User: The target is a homolog of the transcriptional repressor SmtB, from Acholeplasmataceae: MACKENCNCTLFHKDVIDKVENKMKDDKTYIEISELLKVMSDLTRIKMLEAISEDELCVCDLGHVLGITKSAVSHQLKTLKKYNLVSSNRIGKMVYYKLKNKAIIDLIHASYKELRG
The starting binder is this nanobody: QVQLVESGGGSVQPGESLRLSCQASGRSFSELSMAWYRQAPGKQRELVARIFRFGRAAYGDSAWGRFTISRDNTRNTVYLQMTSLNVEDTAVYYCNGEGFDEEGGGGEVEYWGRGTQVTVSS

Predicted complex (target, then binder):
Amino acid sequence: MACKENCNCTLFHKDVIDKVENKMKDDKTYIEISELLKVMSDLTRIKMLEAISEDELCVCDLGHVLGITKSAVSHQLKTLKKYNLVSSNRIGKMVYYKLKNKAIIDLIHASYKELRG
Amino acid sequence: QVQLVESGGGSVQPGESLRLSCQASGRSFSELSMAWYRQAPGKQRELVARIFRFGRAAYGDSAWGRFTISRDNTRNTVYLQMTSLNVEDTAVYYCNGEGFDEEGGGGEVEYWGRGTQVTVSS
């Protein structure tokens, strides 16, 4: 039932609604997108993702770039790892962090474009 | 769609030097994080050195102070200069590249060469 009784939401809208519904993804996809955006909405985390997108960085590097303590960096990296946005590699005594997917870089760039445009 | 081909392996005596080369074919070499791994008989494969896409290097414990990794993006080549070699450096050395799948979903991709043998014996 598309409308209340006596509504002007008529059958001529059905073609548009059917077309839109056919292009929508499942709810799981939108939940995943929502969670990604929620994780990225934090000021420190989005700056950290930008820094890591330029090169693979260790905790000390990120502390210097972001102007925060190594403890604060480590806590944020745990969050980013939990949501599968970054991964790490141990090399010698150091642990280096990188983005799990190029799409994060593209999202940051698209955000800049939207803000400018 | 990136192929990695190692060269420069061979037999040397303890204390000598050897330079490994890895030629990459395909696009996007400059976007890859490159590395050398090695696997000695009866041991697990271990990281020797990594060179990040902008030229910063990191070394595993076995290589520190003796080996130097470098890259030449104009020749699509990564090098491992090995000095002061000893018998424990005997292994198959593998070239590795890590990057993103530009044509897929942008996920991580990893490329491996088939390896080059380094033998250190007196």
Where do they meet?

Reply: The site spans helices, strands and loops of the target. With residues numbered sequentially along each chain, not by an antibody scheme, the binder's CDR2 lies against the target's acidic Glu54, Asp55, Glu56 and Asp61 and its hydrophobic Ile91 and Tyr96. CDR3 covers the lysine-rich target stretch from Lys98 to Lys102. Every structure and binding outcome here is computed, not measured.

User: Does F100M/G106L sacrifice predicted binding strength?

Reply: Yes, a great deal of it. In the parent sequence, meaning the best design so far, CDR3's Phe100 rests on the target's Leu99, Asn101 and Lys102, while the Gly106 backbone hydrogen-bonds to the latter two. The variant has no reliable modelled pose. Losing the aromatic ring may matter, but the two changes can't be separated.

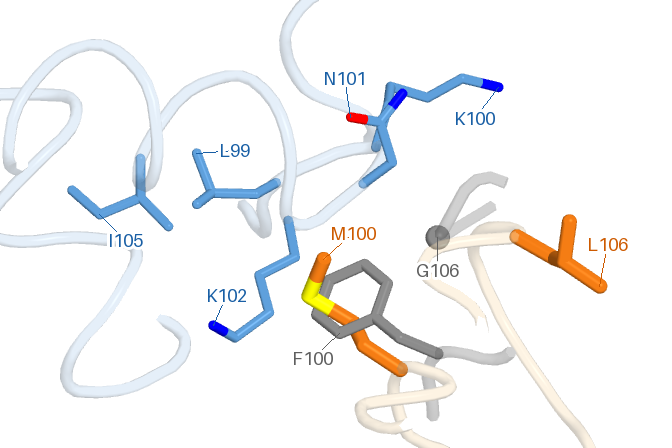
F100M/G106L beside target Leu99, Asn101 and Lys102, with old side chains gray, new ones orange and target residues blue. The close-ups each come from a single predicted structure, whose polar contacts are dashed; a bond that most other predictions lack is treated as absent in the text.

User: What happens to binding if we go with F54W/G107A?

Reply: It is predicted to get much weaker. The binder's Phe54, in CDR2, lies against target Glu54 and Asp55, and its Gly107, in CDR3, only grazes target Lys100 and Asn101. Both changes add bulk, which could crowd the interface, but no dependable complex emerges to show where.

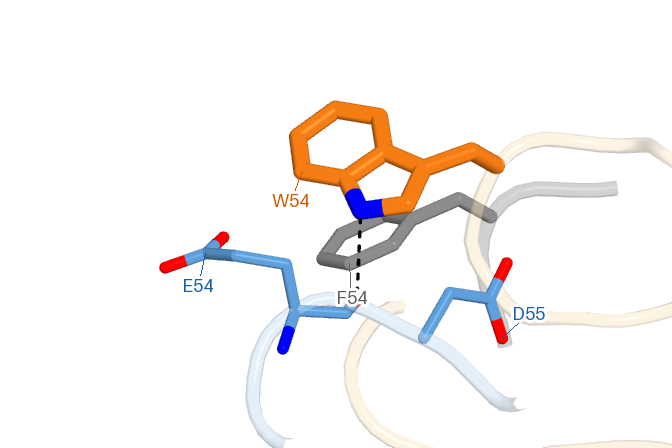
F54W next to target Glu54 and Asp55.

User: Tag the R53H/F100Y variant with one of: better, worse, tie.

Reply: Worse, by a wide predicted margin. Arg53 in CDR2 brushes the target's Ser53, Glu54 and Asp55. Histidine gives up most of its positive charge beside that acidic patch, while tyrosine adds a hydroxyl to the binder's ring at 100. Either could be responsible, and the variant's placement is too uncertain to tell.

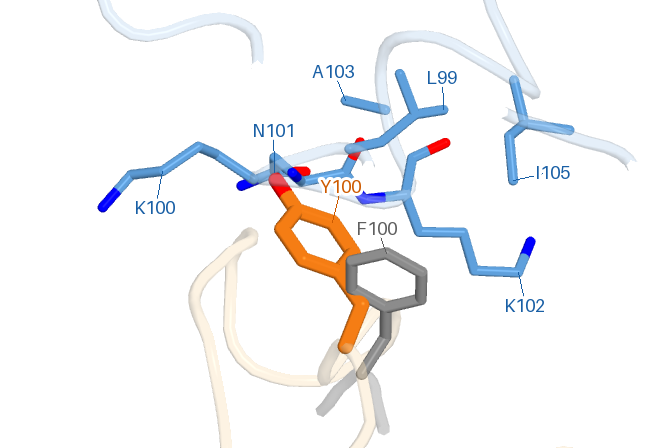
F100Y overlaid on the parent pose, near target Leu99, Asn101 and Lys102.

User: Does G106F cost any binding strength?

Reply: No, predicted strength is roughly preserved. The binder's Phe106 keeps the backbone hydrogen bond with target Lys102 and adds packing against Lys102 and Ala103. However, binder positions 105 and 106 lose their hydrogen bonds to target Asn101, and binder Glu102 loses its salt bridge to Lys102. A like-charge contact between binder Glu98 and target Glu56 also disappears. Gains and losses seem to cancel, and the parent sequence keeps its glycine.

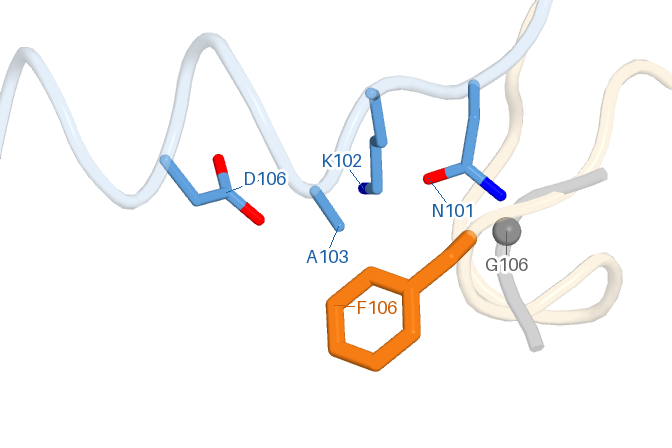
G106F beside target Asn101, Lys102 and Ala103.

User: What happens with F52Y/G106D?

Reply: Predicted binding weakens sharply, with no trustworthy pose. Phe52 in CDR2 nestles against the target's Glu56, Ile91 and Tyr96, where an added hydroxyl may be hard to accommodate. Aspartate also puts a charge on the CDR3 segment that binds through its backbone. Neither change is tested alone.

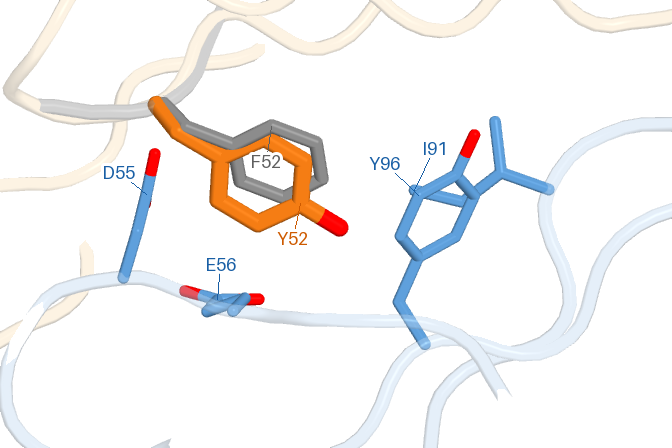
F52Y overlaid on the parent pose, among target Glu56, Ile91 and Tyr96.

User: Better, worse or tie for F52G/G106P?

Reply: Far worse in the prediction. Glycine removes the binder's ring from the Ile91 and Tyr96 patch on the target. Proline has no backbone NH and restricts the loop's shape, which could disrupt the hydrogen bonds to target Asn101 and Lys102. Both explanations are inferences, since the variant doesn't settle into a clear position.

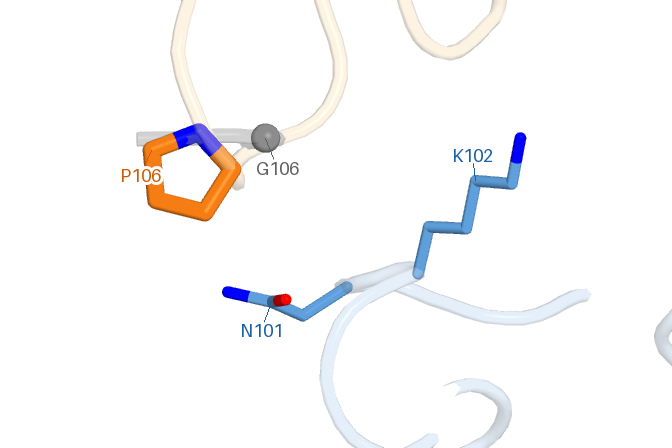
G106P next to target Asn101 and Lys102.

User: Does S33N/R56N/E108Y sacrifice binding strength?

Reply: Yes, the predicted loss is large. In the parent sequence, CDR1's Ser33 hydrogen-bonds to target Glu56, CDR2's Arg56 forms a salt bridge with target Asp61, and CDR3's Glu108 forms one with target Lys98. The replacements are all neutral, so neither salt bridge can survive. That is a plausible cause, though there is no credible pose to check it against.

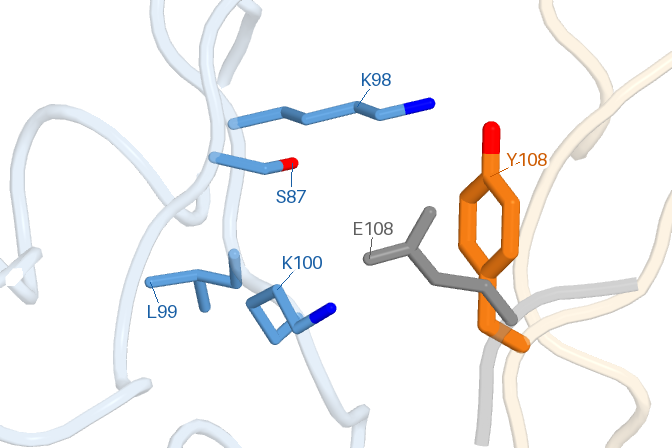
E108Y overlaid on the parent pose, near target Lys98 and Lys100.

User: What happens to binding if we go with E98R?

Reply: It is predicted to improve. The binder's Glu98, in CDR3, pairs with target Lys98 but sits close to the equally negative target Glu56. Arginine reverses the arrangement, forming a salt bridge with Glu56 and packing against Lys98 despite their shared charge. The trade probably pays because binder Glu108 still supplies Lys98 with an acidic partner.

Elsewhere, the binder's Phe54 gains a backbone hydrogen bond to target Asp55, while its Phe52 and Glu108 lose packing on target Ile91 and Lys100, respectively. E98R joins the parent sequence.

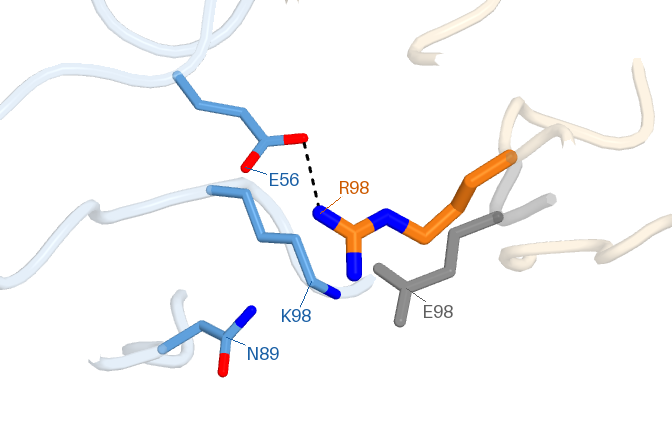
E98R with target Glu56, Asn89 and Lys98.

User: Tag R56A: better, worse or tie.

Reply: Worse, as predicted binding goes. Alanine can't replace the salt bridge from binder Arg56 to target Asp61, and it makes no lasting contact of its own. Binder Glu108 regains its packing on target Lys100, apparently without making up the difference. This single change suggests that the charge pair contributes, and Arg56 stays.

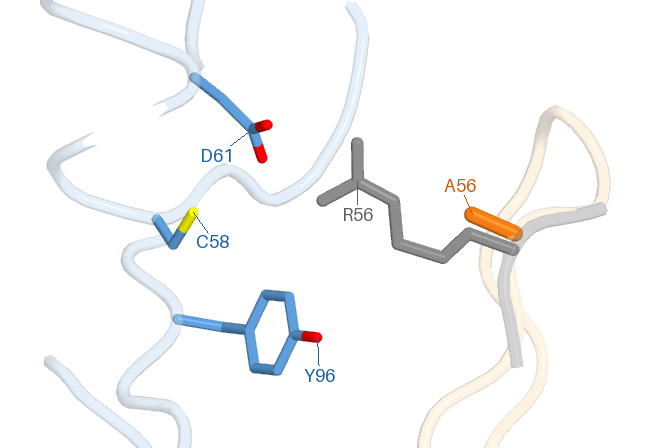
R56A near target Cys58, Asp61 and Tyr96.

User: Does A58V give up binding strength?

Reply: Yes, predicted strength falls steeply, and no convincing pose remains. Ala58 in CDR2 fits against the target's Ile91 and Tyr96. Valine suits a hydrophobic patch chemically, so the likely problem is space: there seems to be room for a methyl group but not for a branched side chain.

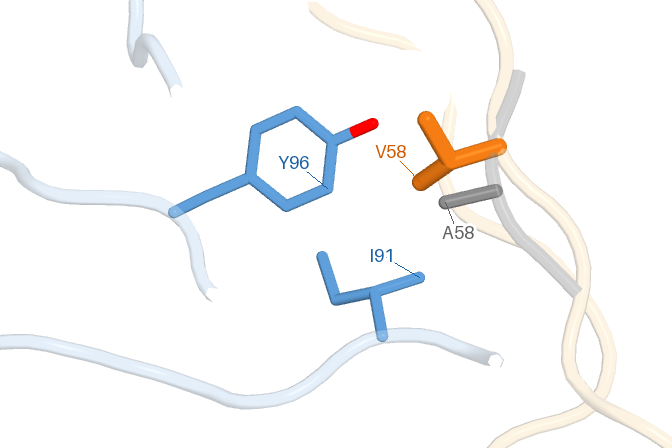
A58V against target Ile91 and Tyr96.

User: What happens if we go with F54L/F100W?

Reply: Modelled binding improves. The binder's Leu54 keeps phenylalanine's packing on target Glu54 and Asp55 and its backbone hydrogen bond to Asp55, so a ring seems unnecessary there. Trp100 keeps the contacts with target Leu99, Asn101 and Lys102 and extends to Lys100. Its broad face is well suited to lying along the hydrocarbon stems of lysines.

The binder's Phe52 also returns to target Ile91, Arg56 packs on target Tyr96, and Gly106 gains a backbone hydrogen bond to target Asn101, though Arg53 loses one to the backbone of target Glu54. The changes share the credit, and both enter the parent sequence.

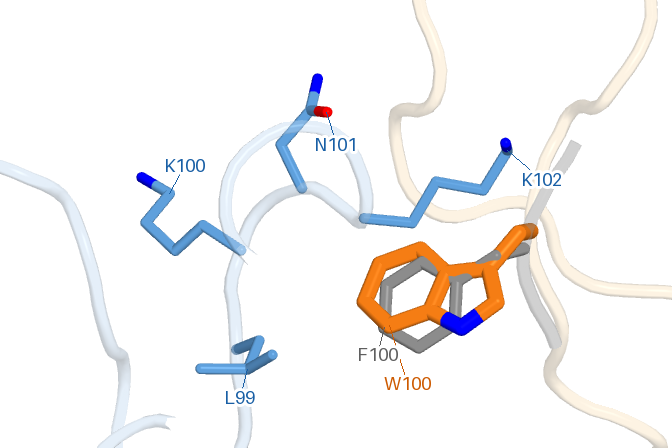
F100W beside target Leu99, Lys100, Asn101 and Lys102.

User: How would you tag R53K/A57G/E108D?

Reply: Better, according to the prediction. The binder's Lys53 retains the positive charge and the backbone hydrogen bond to target Asp55, and now packs against that residue too. Asp108 holds the salt bridge to target Lys98 with a shorter side chain. CDR2 position 57 has no steady contact as alanine or glycine, so any effect there is presumably indirect.

Meanwhile, binder Trp100 reaches target Ile105, and binder Phe52 slips off Ile91 again. No one change can claim the gain, and all three are carried forward.

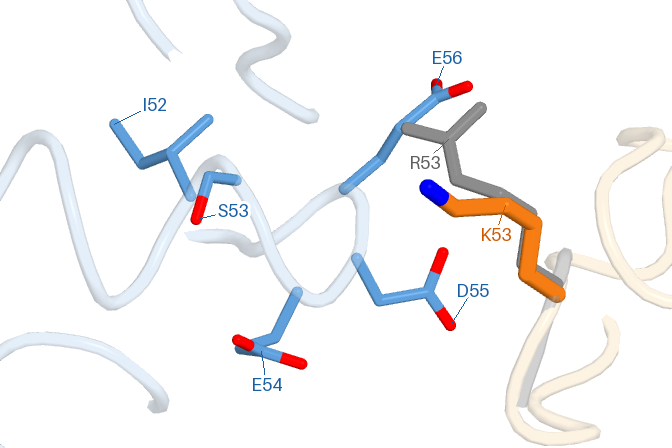
R53K beside target Ser53, Glu54 and Asp55.

User: Does R50L/E102S sacrifice binding strength?

Reply: Yes, heavily, in the modelled complex. Leu50 in CDR2 packs on target Ile91 just as arginine does, but Ser102 in CDR3 loses the contact that glutamate makes with target Lys102. The binder's Arg98 and Trp100 also lose packing on target Lys98 and Ile105, respectively. CDR3's hold may be loosening, although these contacts don't fully explain so large a drop or show which change causes it.

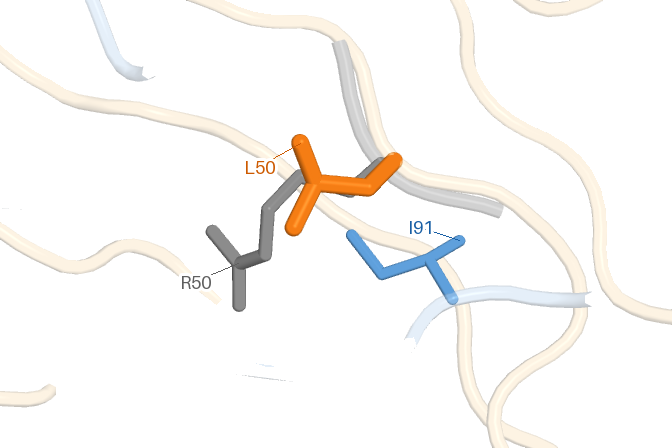
R50L next to target Ile91.

User: What happens to binding with F52R/L54I?

Reply: It is expected to get far weaker, and the pose becomes unreliable. The binder's Phe52 lies against target Glu56 and Tyr96. Arginine might pair with the glutamate, but it gives up the aromatic packing. Isoleucine at binder position 54 branches next to the backbone, which could disturb the hydrogen bond to target Asp55.

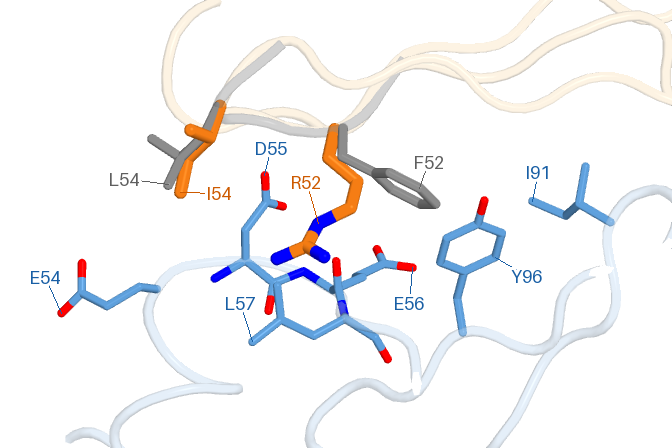
F52R/L54I overlaid on the parent pose, near target Asp55, Glu56 and Tyr96.

User: Tag F52R/K53H/R98Y with one of: better, worse, tie.

Reply: Much worse by prediction, with no well-defined complex. The binder loses its ring against target Tyr96, its lysine beside target Asp55, and the salt bridge from Arg98 to target Glu56. Arginine at 52 doesn't appear to compensate, but the blame can't be divided among the three changes.

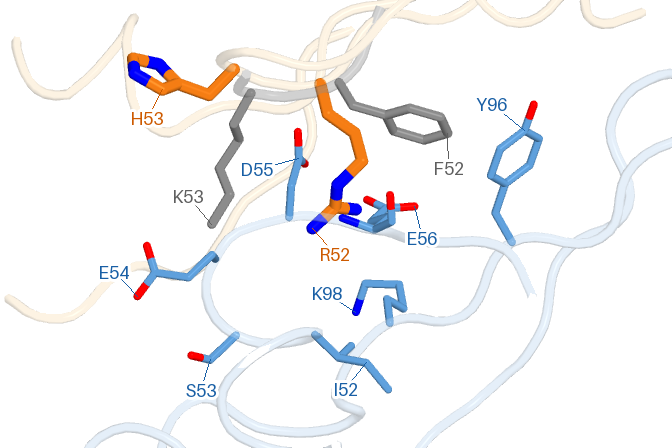
F52R/K53H overlaid on the parent pose, near target Asp55, Glu56 and Tyr96.

User: Does L54Y/A58F sacrifice binding strength?

Reply: Yes, the computed loss is severe, and the binder has no dependable placement. Tyrosine puts a larger, more polar side chain beside target Asp55. Phenylalanine goes against target Ile91 and Tyr96, where even valine is poorly tolerated. Crowding at binder position 58 would fit both rounds, though Tyr54 may contribute.

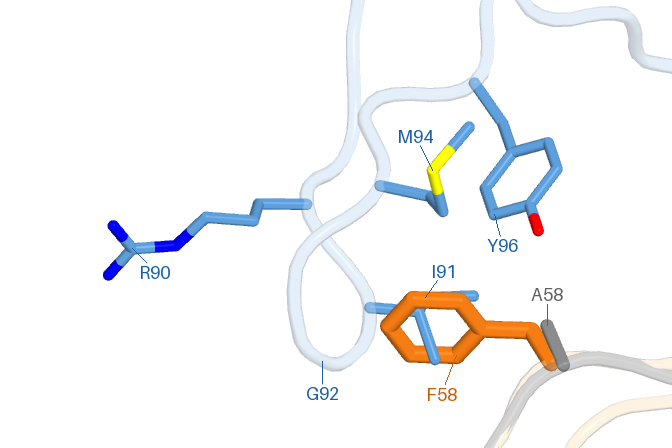
A58F overlaid on the parent pose, by target Ile91, Gly92 and Tyr96.

User: Which design comes out best overall?

Reply: The one carrying R53K/F54L/A57G/E98R/F100W/E108D, which has a confidently modelled interface and is predicted to bind far better than the starting nanobody. Its sequence is: QVQLVESGGGSVQPGESLRLSCQASGRSFSELSMAWYRQAPGKQRELVARIFKLGRGAYGDSAWGRFTISRDNTRNTVYLQMTSLNVEDTAVYYCNGRGWDEEGGGGDVEYWGRGTQVTVSS

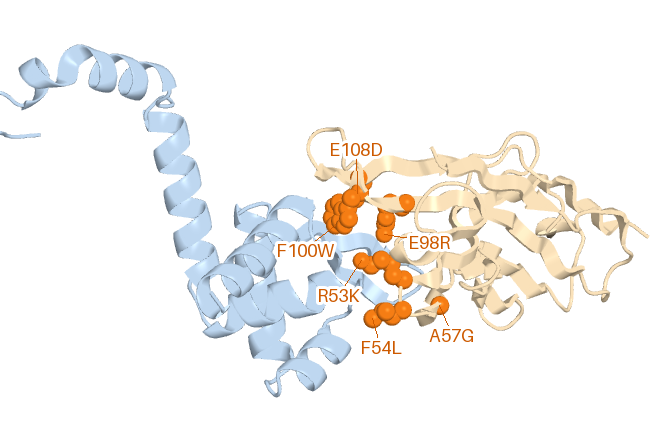
The final complex, with the target pale blue, the binder pale orange and side chains that differ from the start as orange spheres.

User: What does this target want from a binder?

Reply: The predictions favor matched charges: binder Arg98 for target Glu56, binder Arg56 for target Asp61, and an acid at binder position 108 for target Lys98. Single changes support both arginines.

At the target's Ile91 and Tyr96, they favor a close fit from the binder's small Ala58, flanked by Leu47, Arg50 and Phe52. Against target Asp55, the best design uses Lys53 and Leu54, both hydrogen-bonding through their backbones. Along target Leu99 to Ile105, it uses the large aromatic Trp100, with Glu102 alongside and backbone hydrogen bonds from Gly105 and Gly106, though phenylalanine is tolerated at 106.

The predictions argue most clearly against enlarging the binder's Ala58, removing its Arg56 or placing an acid at 98 beside target Glu56. Replacing binder Phe52 also looks risky, as do histidine at 53 and tryptophan or tyrosine at 54, but that evidence comes only from combined changes.